Designing a minibinder against the transcriptional activator HlyU

Target, HlyU from Pseudomonadota (possibly a single domain): MSLFSKLFGGASGRAKTPEAEPEEYKGFAIHPAPIEESGRWRVAARIEKQVDGEDKVHQLIRADTLDSRDAATEASVNKAKQMIDEQGERLFG

Starting binder: SNPDSYREEYRRQLREMSEYIRRQAREARGNPESLRKVRRLIAQKRIYVRIVREKPKQSVSLDYDPQ

A model of the two together, with the target as the first chain:
């Protein structure tokens, strides 16, 4: 079973991710989800918000990798916050 | 909101990303750090391909030019 499948298990699934608790930021829910790659961790997160009664989801996947899961988790949250500050709901397209 | 719109956008973005990766690979010839970056970009692209296939209703950040 791939890590990719766990990251996308159930479009509205949450709270059951094995890695980190979600963080709420300006009405968005940030689920850090770093991806292990050959001993390093890719910066990644799932960002969710209910907009006009619909659950919107954005997948943040970066080129960057870091040495530890904890560092990548922190970077993933920080990058998600930056994107929310810059784009708000435009993040969902 | 329209799933077909997401698929068209993903296809366009994937073509652009593939072209970017090819340019980076050409420019990286002989440089180990640059080749490592190219490998990270290829891995990032594979993740996007999986998202398009499995979750066509979600937007995806294509922040692949982070340097």
């Amino acid at each position: 079973m791939s890590l990719f499948s766990k990251l996308f298990g159930g479009a509205s699934g949450r709270a059951k991710t094995p890695e980190a608790e979600p963080e709420e930021y300006k009405g968005f829910a940030i689920h850090p989800a770093p991806i292990e790659e050959s001993g390093r961790w890719r910066v990644a997160a799932r960002i969710e918000k209910q907009v006009d009664g619909e659950d919107k989801v954005h997948q943040l996947i970066r080129a960057d990798t870091l040495d530890s899961r904890d560092a990548a988790t922190e970077a993933s949250v920080n990058k998600a916050k930056q994107m929310i500050d810059e784009q708000g709901e435009r993040l969902f397209g | 909101s329209n799933p077909d719109s997401y698929r068209e956008e993903y296809r366009r973005q994937l073509r652009e990303m593939s072209e970017y990766i090819r340019r980076q690979a050409r420019e990286a010839r002989g440089n180990p750090e640059s080749l490592r970056k190219v490998r990270r970009l290829i891995a990032q692209k594979r993740i996007y391909v999986r998202i398009v296939r499995e979750k066509p209703k979600q937007s995806v950040s294509l922040d692949y030019d982070p340097q």

All structures and changes in binding here come from computation, not measurement.

1. Problem: With the starting binder as the baseline, what do the substitutions R50W and S61N do? Solution: The calculation strongly disfavors them and finds no reliable binding pose. Binder R50, in helix 2, has no lasting target contact, but S61, in the binder's strand, hydrogen-bonds to target H58 and pairs backbones with target Q59. Asparagine may fit poorly there, though either substitution could be responsible.

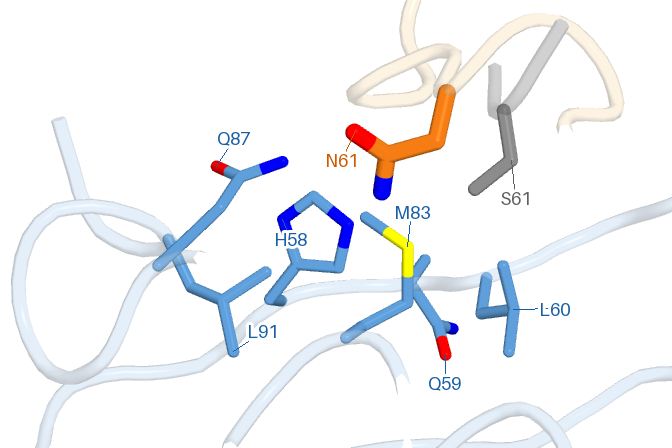
S61N with target H58, Q59, L60 and M83, showing the old side chain in gray, the new in orange and target residues in blue. In every panel, a dashed line is a polar contact in that particular model; the text goes by what most predictions agree on, which may be fewer bonds.

2. Problem: How does a candidate with Y48S and Q58N fare? Solution: It is heavily disfavored, and its placement is uncertain. In the baseline, Y48 in helix 2 grazes target I61, while loop residue Q58 rests against target V57 and hydrogen-bonds to target Q59. Shorter side chains may not reach these partners.

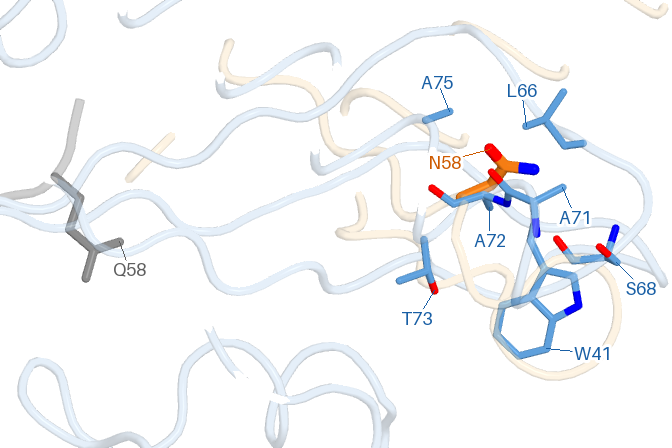
Q58N, overlaid on the baseline's pose, with target W41, L66, S68 and A71.

3. Problem: What follows from R40E with Q67M? Solution: This pair is disfavored. In helix 2, binder E40 gains a salt bridge to the target's R40 and a hydrogen bond to target T65, but drops arginine's bond to the target A63 backbone. Binder R36 now lies near target R40, and binder Y6 and S59 lose contacts with target F92. Repulsion and these losses may outweigh the gains. Binder position 67 stays free.

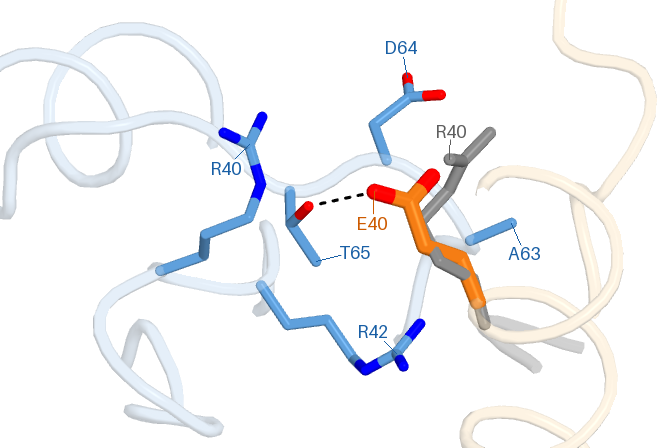
Binder R40E with target R40, R42, A63, D64 and T65.

4. Problem: What is the effect of K55N and S61T? Solution: The calculation strongly disfavors the candidate, giving no dependable pose. Binder K55 is a loop residue with no stable target partner, whereas S61 engages target H58 and Q59. Threonine retains a hydroxyl, so the baseline's contacts offer no clear explanation.

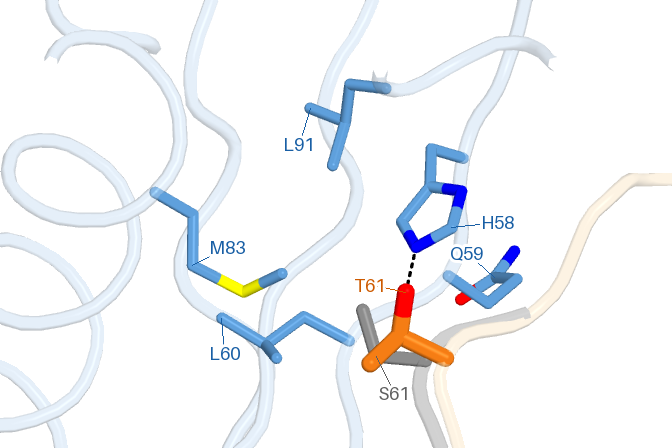
S61T with target H58, Q59, L60, M83 and L91.

5. Problem: How do R40Y and D63H compare with the baseline? Solution: They are disfavored by a wide margin, and no convincing complex forms. D63, in the binder's strand, makes salt bridges with target R62 and K79, which a largely neutral histidine is unlikely to replace. Tyrosine may also disturb binder R40's site beside target A63 and T65.

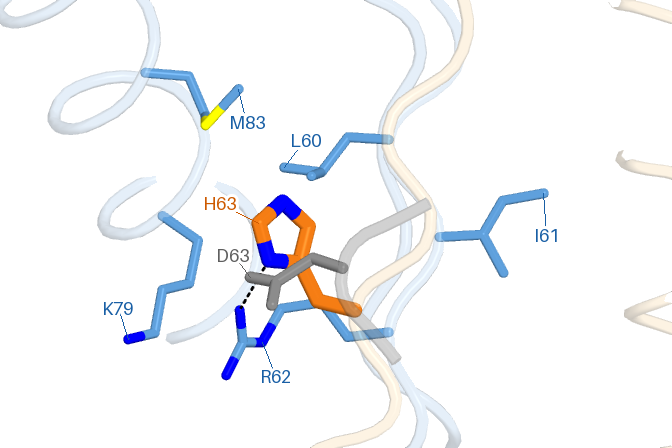
D63H with target I61, R62, K79 and M83.

6. Problem: What happens with K55H and K57G? Solution: The pair is strongly favored, and both substitutions enter the baseline. Neither loop position holds a target contact before or after. Nearby, binder Q58 now packs against target Q59 and binder S59 against target H58, although binder Y6 loses its hydrogen bond to target F92. Less positive charge or a more flexible loop may help the strand settle, but the contacts do not establish this.

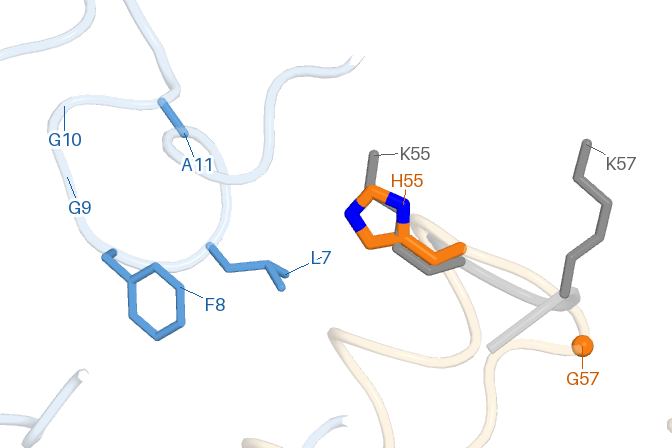
K55H and K57G with target L7, F8, G9, G10 and A11.

7. Problem: Where do Q44I and Q58S leave the design? Solution: It is sharply disfavored. In helix 2, binder I44 lies against target R42, I61 and R62 but cannot make glutamine's hydrogen bond to the I61 backbone. Binder S58 still meets target V57 but loses target Q59. The missing side-chain hydrogen bonds probably cost more than new bonds at binder Y6 and S59 return.

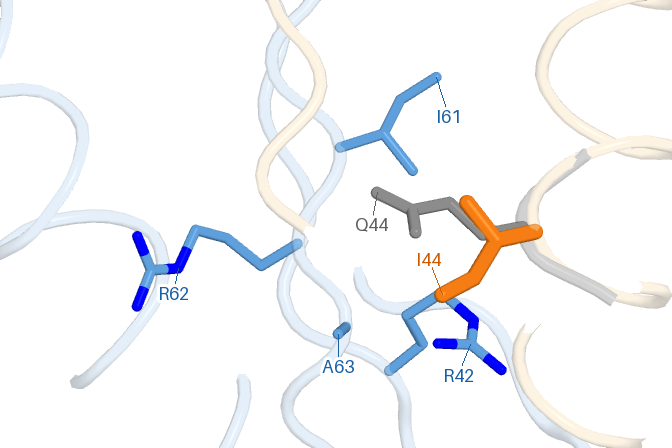
Q44I with target R42, I61, R62 and A63.

8. Problem: What comes of I47F with Q58M? Solution: The calculation heavily disfavors them and cannot place the binder reliably. Binder I47, in helix 2, nestles against target I35, R42 and I61, where a ring may be too bulky. Methionine also lacks the amide that lets binder Q58 hydrogen-bond to target Q59.

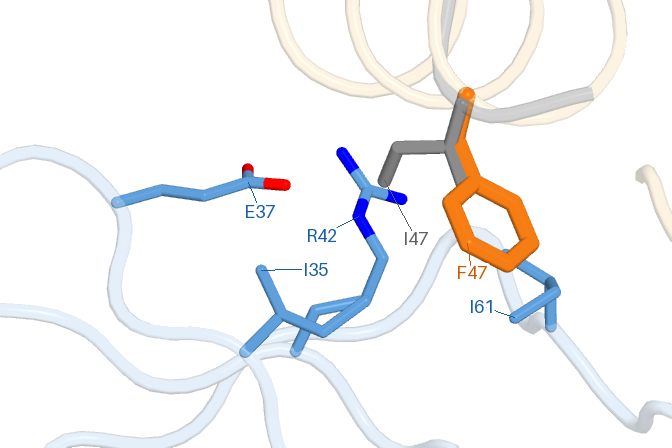
I47F, overlaid on the baseline's pose, with target I35, E37, R42 and I61.

9. Problem: How does Q44N fare alongside H55W? Solution: This candidate is strongly disfavored, with no trustworthy pose. Asparagine keeps binder Q44's amide but is a carbon shorter and may fall short of the target I61 backbone. A bulky tryptophan in the binder's loop could also contribute, although H55 has no lasting target contact.

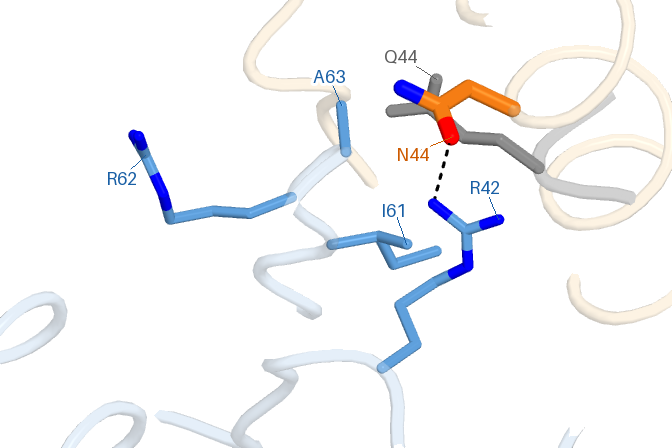
Q44N with target R42, I61, R62 and A63.

10. Problem: What do Y48F and S61T do together? Solution: They are favored, and both join the baseline. Binder T61 keeps serine's hydrogen bonds and adds packing against target H58, L60 and M83, plausibly through its extra methyl group. Binder F48 only brushes target I61. Binder Y6 regains target F92 and binder S59 pairs backbones with target V57, while binder R40 loses its bond to target A63. S61T also appears in disfavored candidate 4, so the accompanying residues seem to matter.

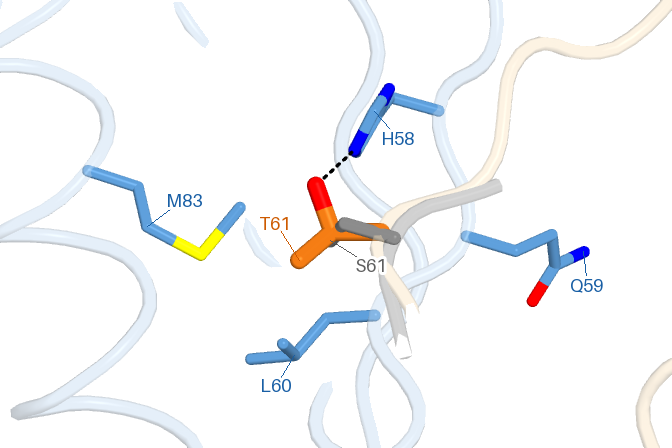
S61T with target H58, Q59, L60 and M83.

11. Problem: What results from S59V and D65S? Solution: The calculation strongly disfavors this pair. In the binder's strand, V59 still touches target H58 and F92, but loses serine's hydrogen bonds to target H58 and the L91 backbone, as well as backbone pairing with target V57. The missing hydroxyl is a likely cause, though binder S65, which skims target R62, also removes a negative charge from the tail.

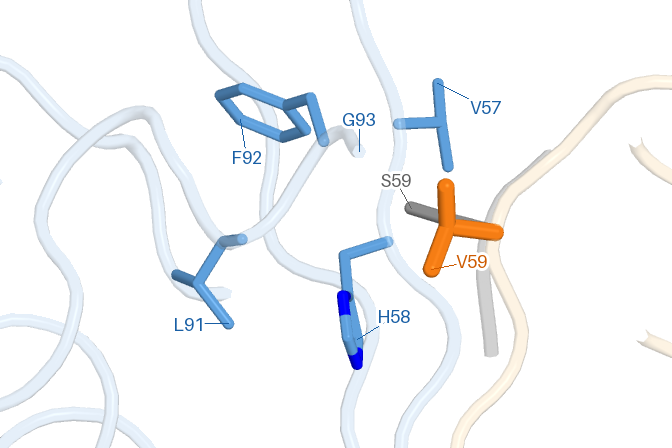
S59V with target V57, H58, L91, F92 and G93.

12. Problem: What if Q44A accompanies S59V? Solution: The candidate is heavily disfavored. Binder V59 again lacks serine's side-chain hydrogen bonds. Binder A44 gives up the bond to the target I61 backbone and scarcely reaches target R62 and A63, and binder Y6 leaves target F92. Both helix and strand appear less well anchored.

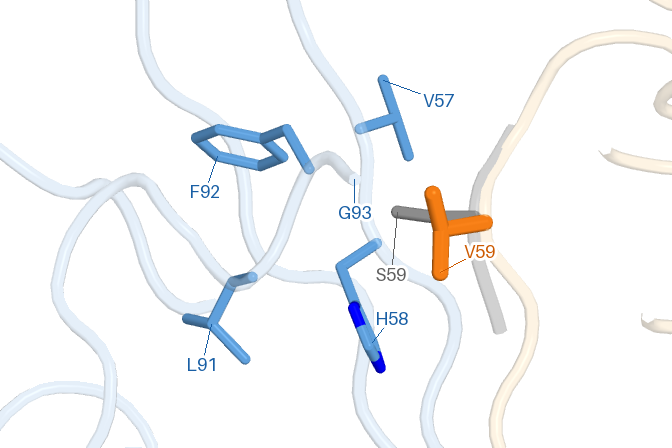
S59V with target V57, H58, L91 and F92.

13. Problem: How does the design respond to S1Y and Q67R? Solution: They are strongly disfavored, leaving the pose unresolved. The binder's terminal residues, S1 and Q67, only graze target E54 and K79, respectively. Arginine might repel K79, but such faint contacts do not explain so large an effect.

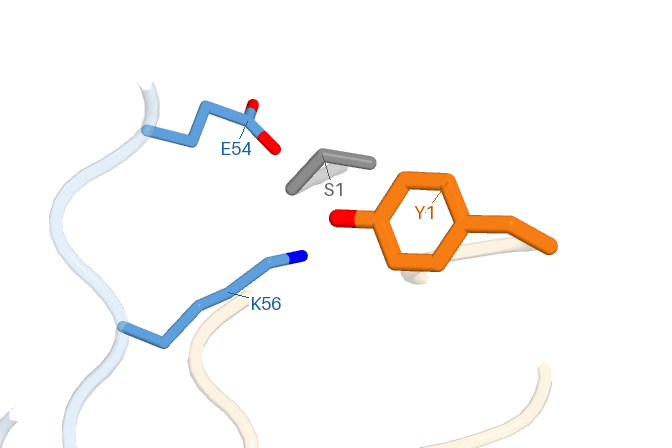
S1Y, overlaid on the baseline's pose, with target E54 and K56.

14. Problem: What is the outcome of I47A with S59P? Solution: The calculation disfavors it. Binder A47 keeps only glancing contact where isoleucine packs against target I35, R42 and I61. Binder P59 retains backbone pairing with target Q59 but loses hydrogen bonds to target V57, H58 and L91. New packing of binder Q44 against target R42 and binder F48 against target I61 may soften the loss.

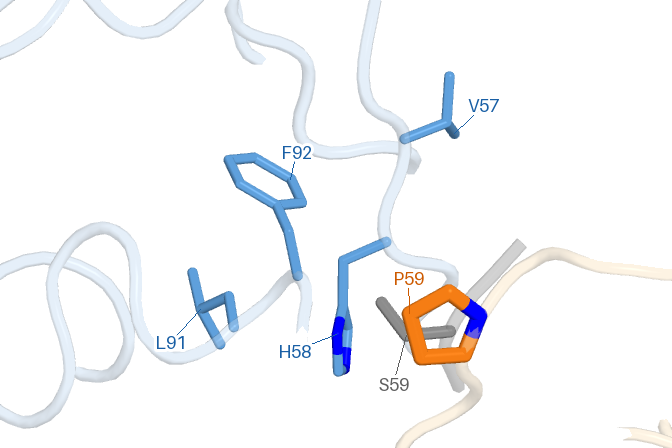
S59P with target V57, H58, L91 and F92.

15. Problem: How do Y6N and A43G fare? Solution: They are disfavored by a large margin. Binder Y6, in helix 1, lies against target F92 and hydrogen-bonds to its backbone, while N6 does neither. Binder position 43 hardly meets the target either way, but glycine may destabilize helix 2.

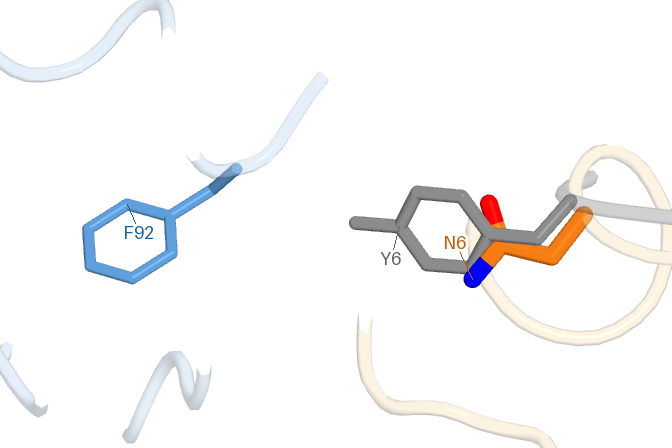
Y6N with target F92.

16. Problem: What does Y6D do with Q44A? Solution: The calculation strongly disfavors the combination. Binder D6 loses target F92, and binder A44 loses the hydrogen bond to target I61. The binder's strand also gives up contacts with target V57 and I61. Both replacements seem too short for their sites, though their effects cannot be separated.

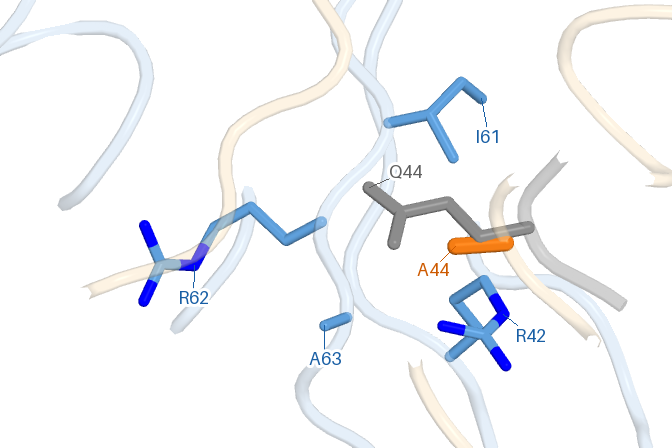
Q44A with target R42, I61, R62 and A63.

The best design is candidate 10, which carries Y48F, K55H, K57G and S61T and is strongly favored over the start by the calculation: SNPDSYREEYRRQLREMSEYIRRQAREARGNPESLRKVRRLIAQKRIFVRIVREHPGQSVTLDYDPQ

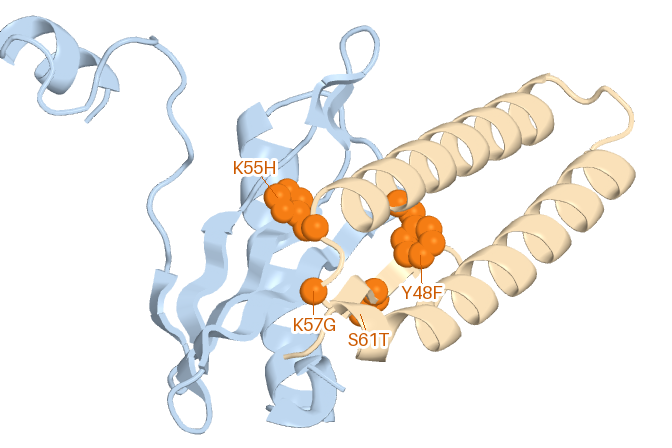
The final complex, with the target pale blue, the binder pale orange and side chains that differ from the start as orange spheres.

Against HlyU, the predictions favor a binder strand, residues 59 to 63, that pairs backbones with target V57 to A63. Its preferred side chains are serine at 59 for target H58 and L91, threonine at 61 for target H58, L60 and M83, and aspartate at 63 for target R62 and K79. Around the strand, they favor glutamines at binder 44 and 58 to hydrogen-bond with target I61 and Q59, isoleucines at 47 and 51 to cover target I61, arginine at 40 beside target T65, and tyrosine at 6 to reach target F92. In the binder's loop, H55 and G57 together are preferred to lysines.

Because the substitutions come in pairs, these preferences are inferences. The predictions argue against shortening the binder's glutamines or removing their amides, losing the hydroxyl at 59 or the charge at 63, reversing the charge at 40, resizing I47, and trading Y6 for a small polar residue.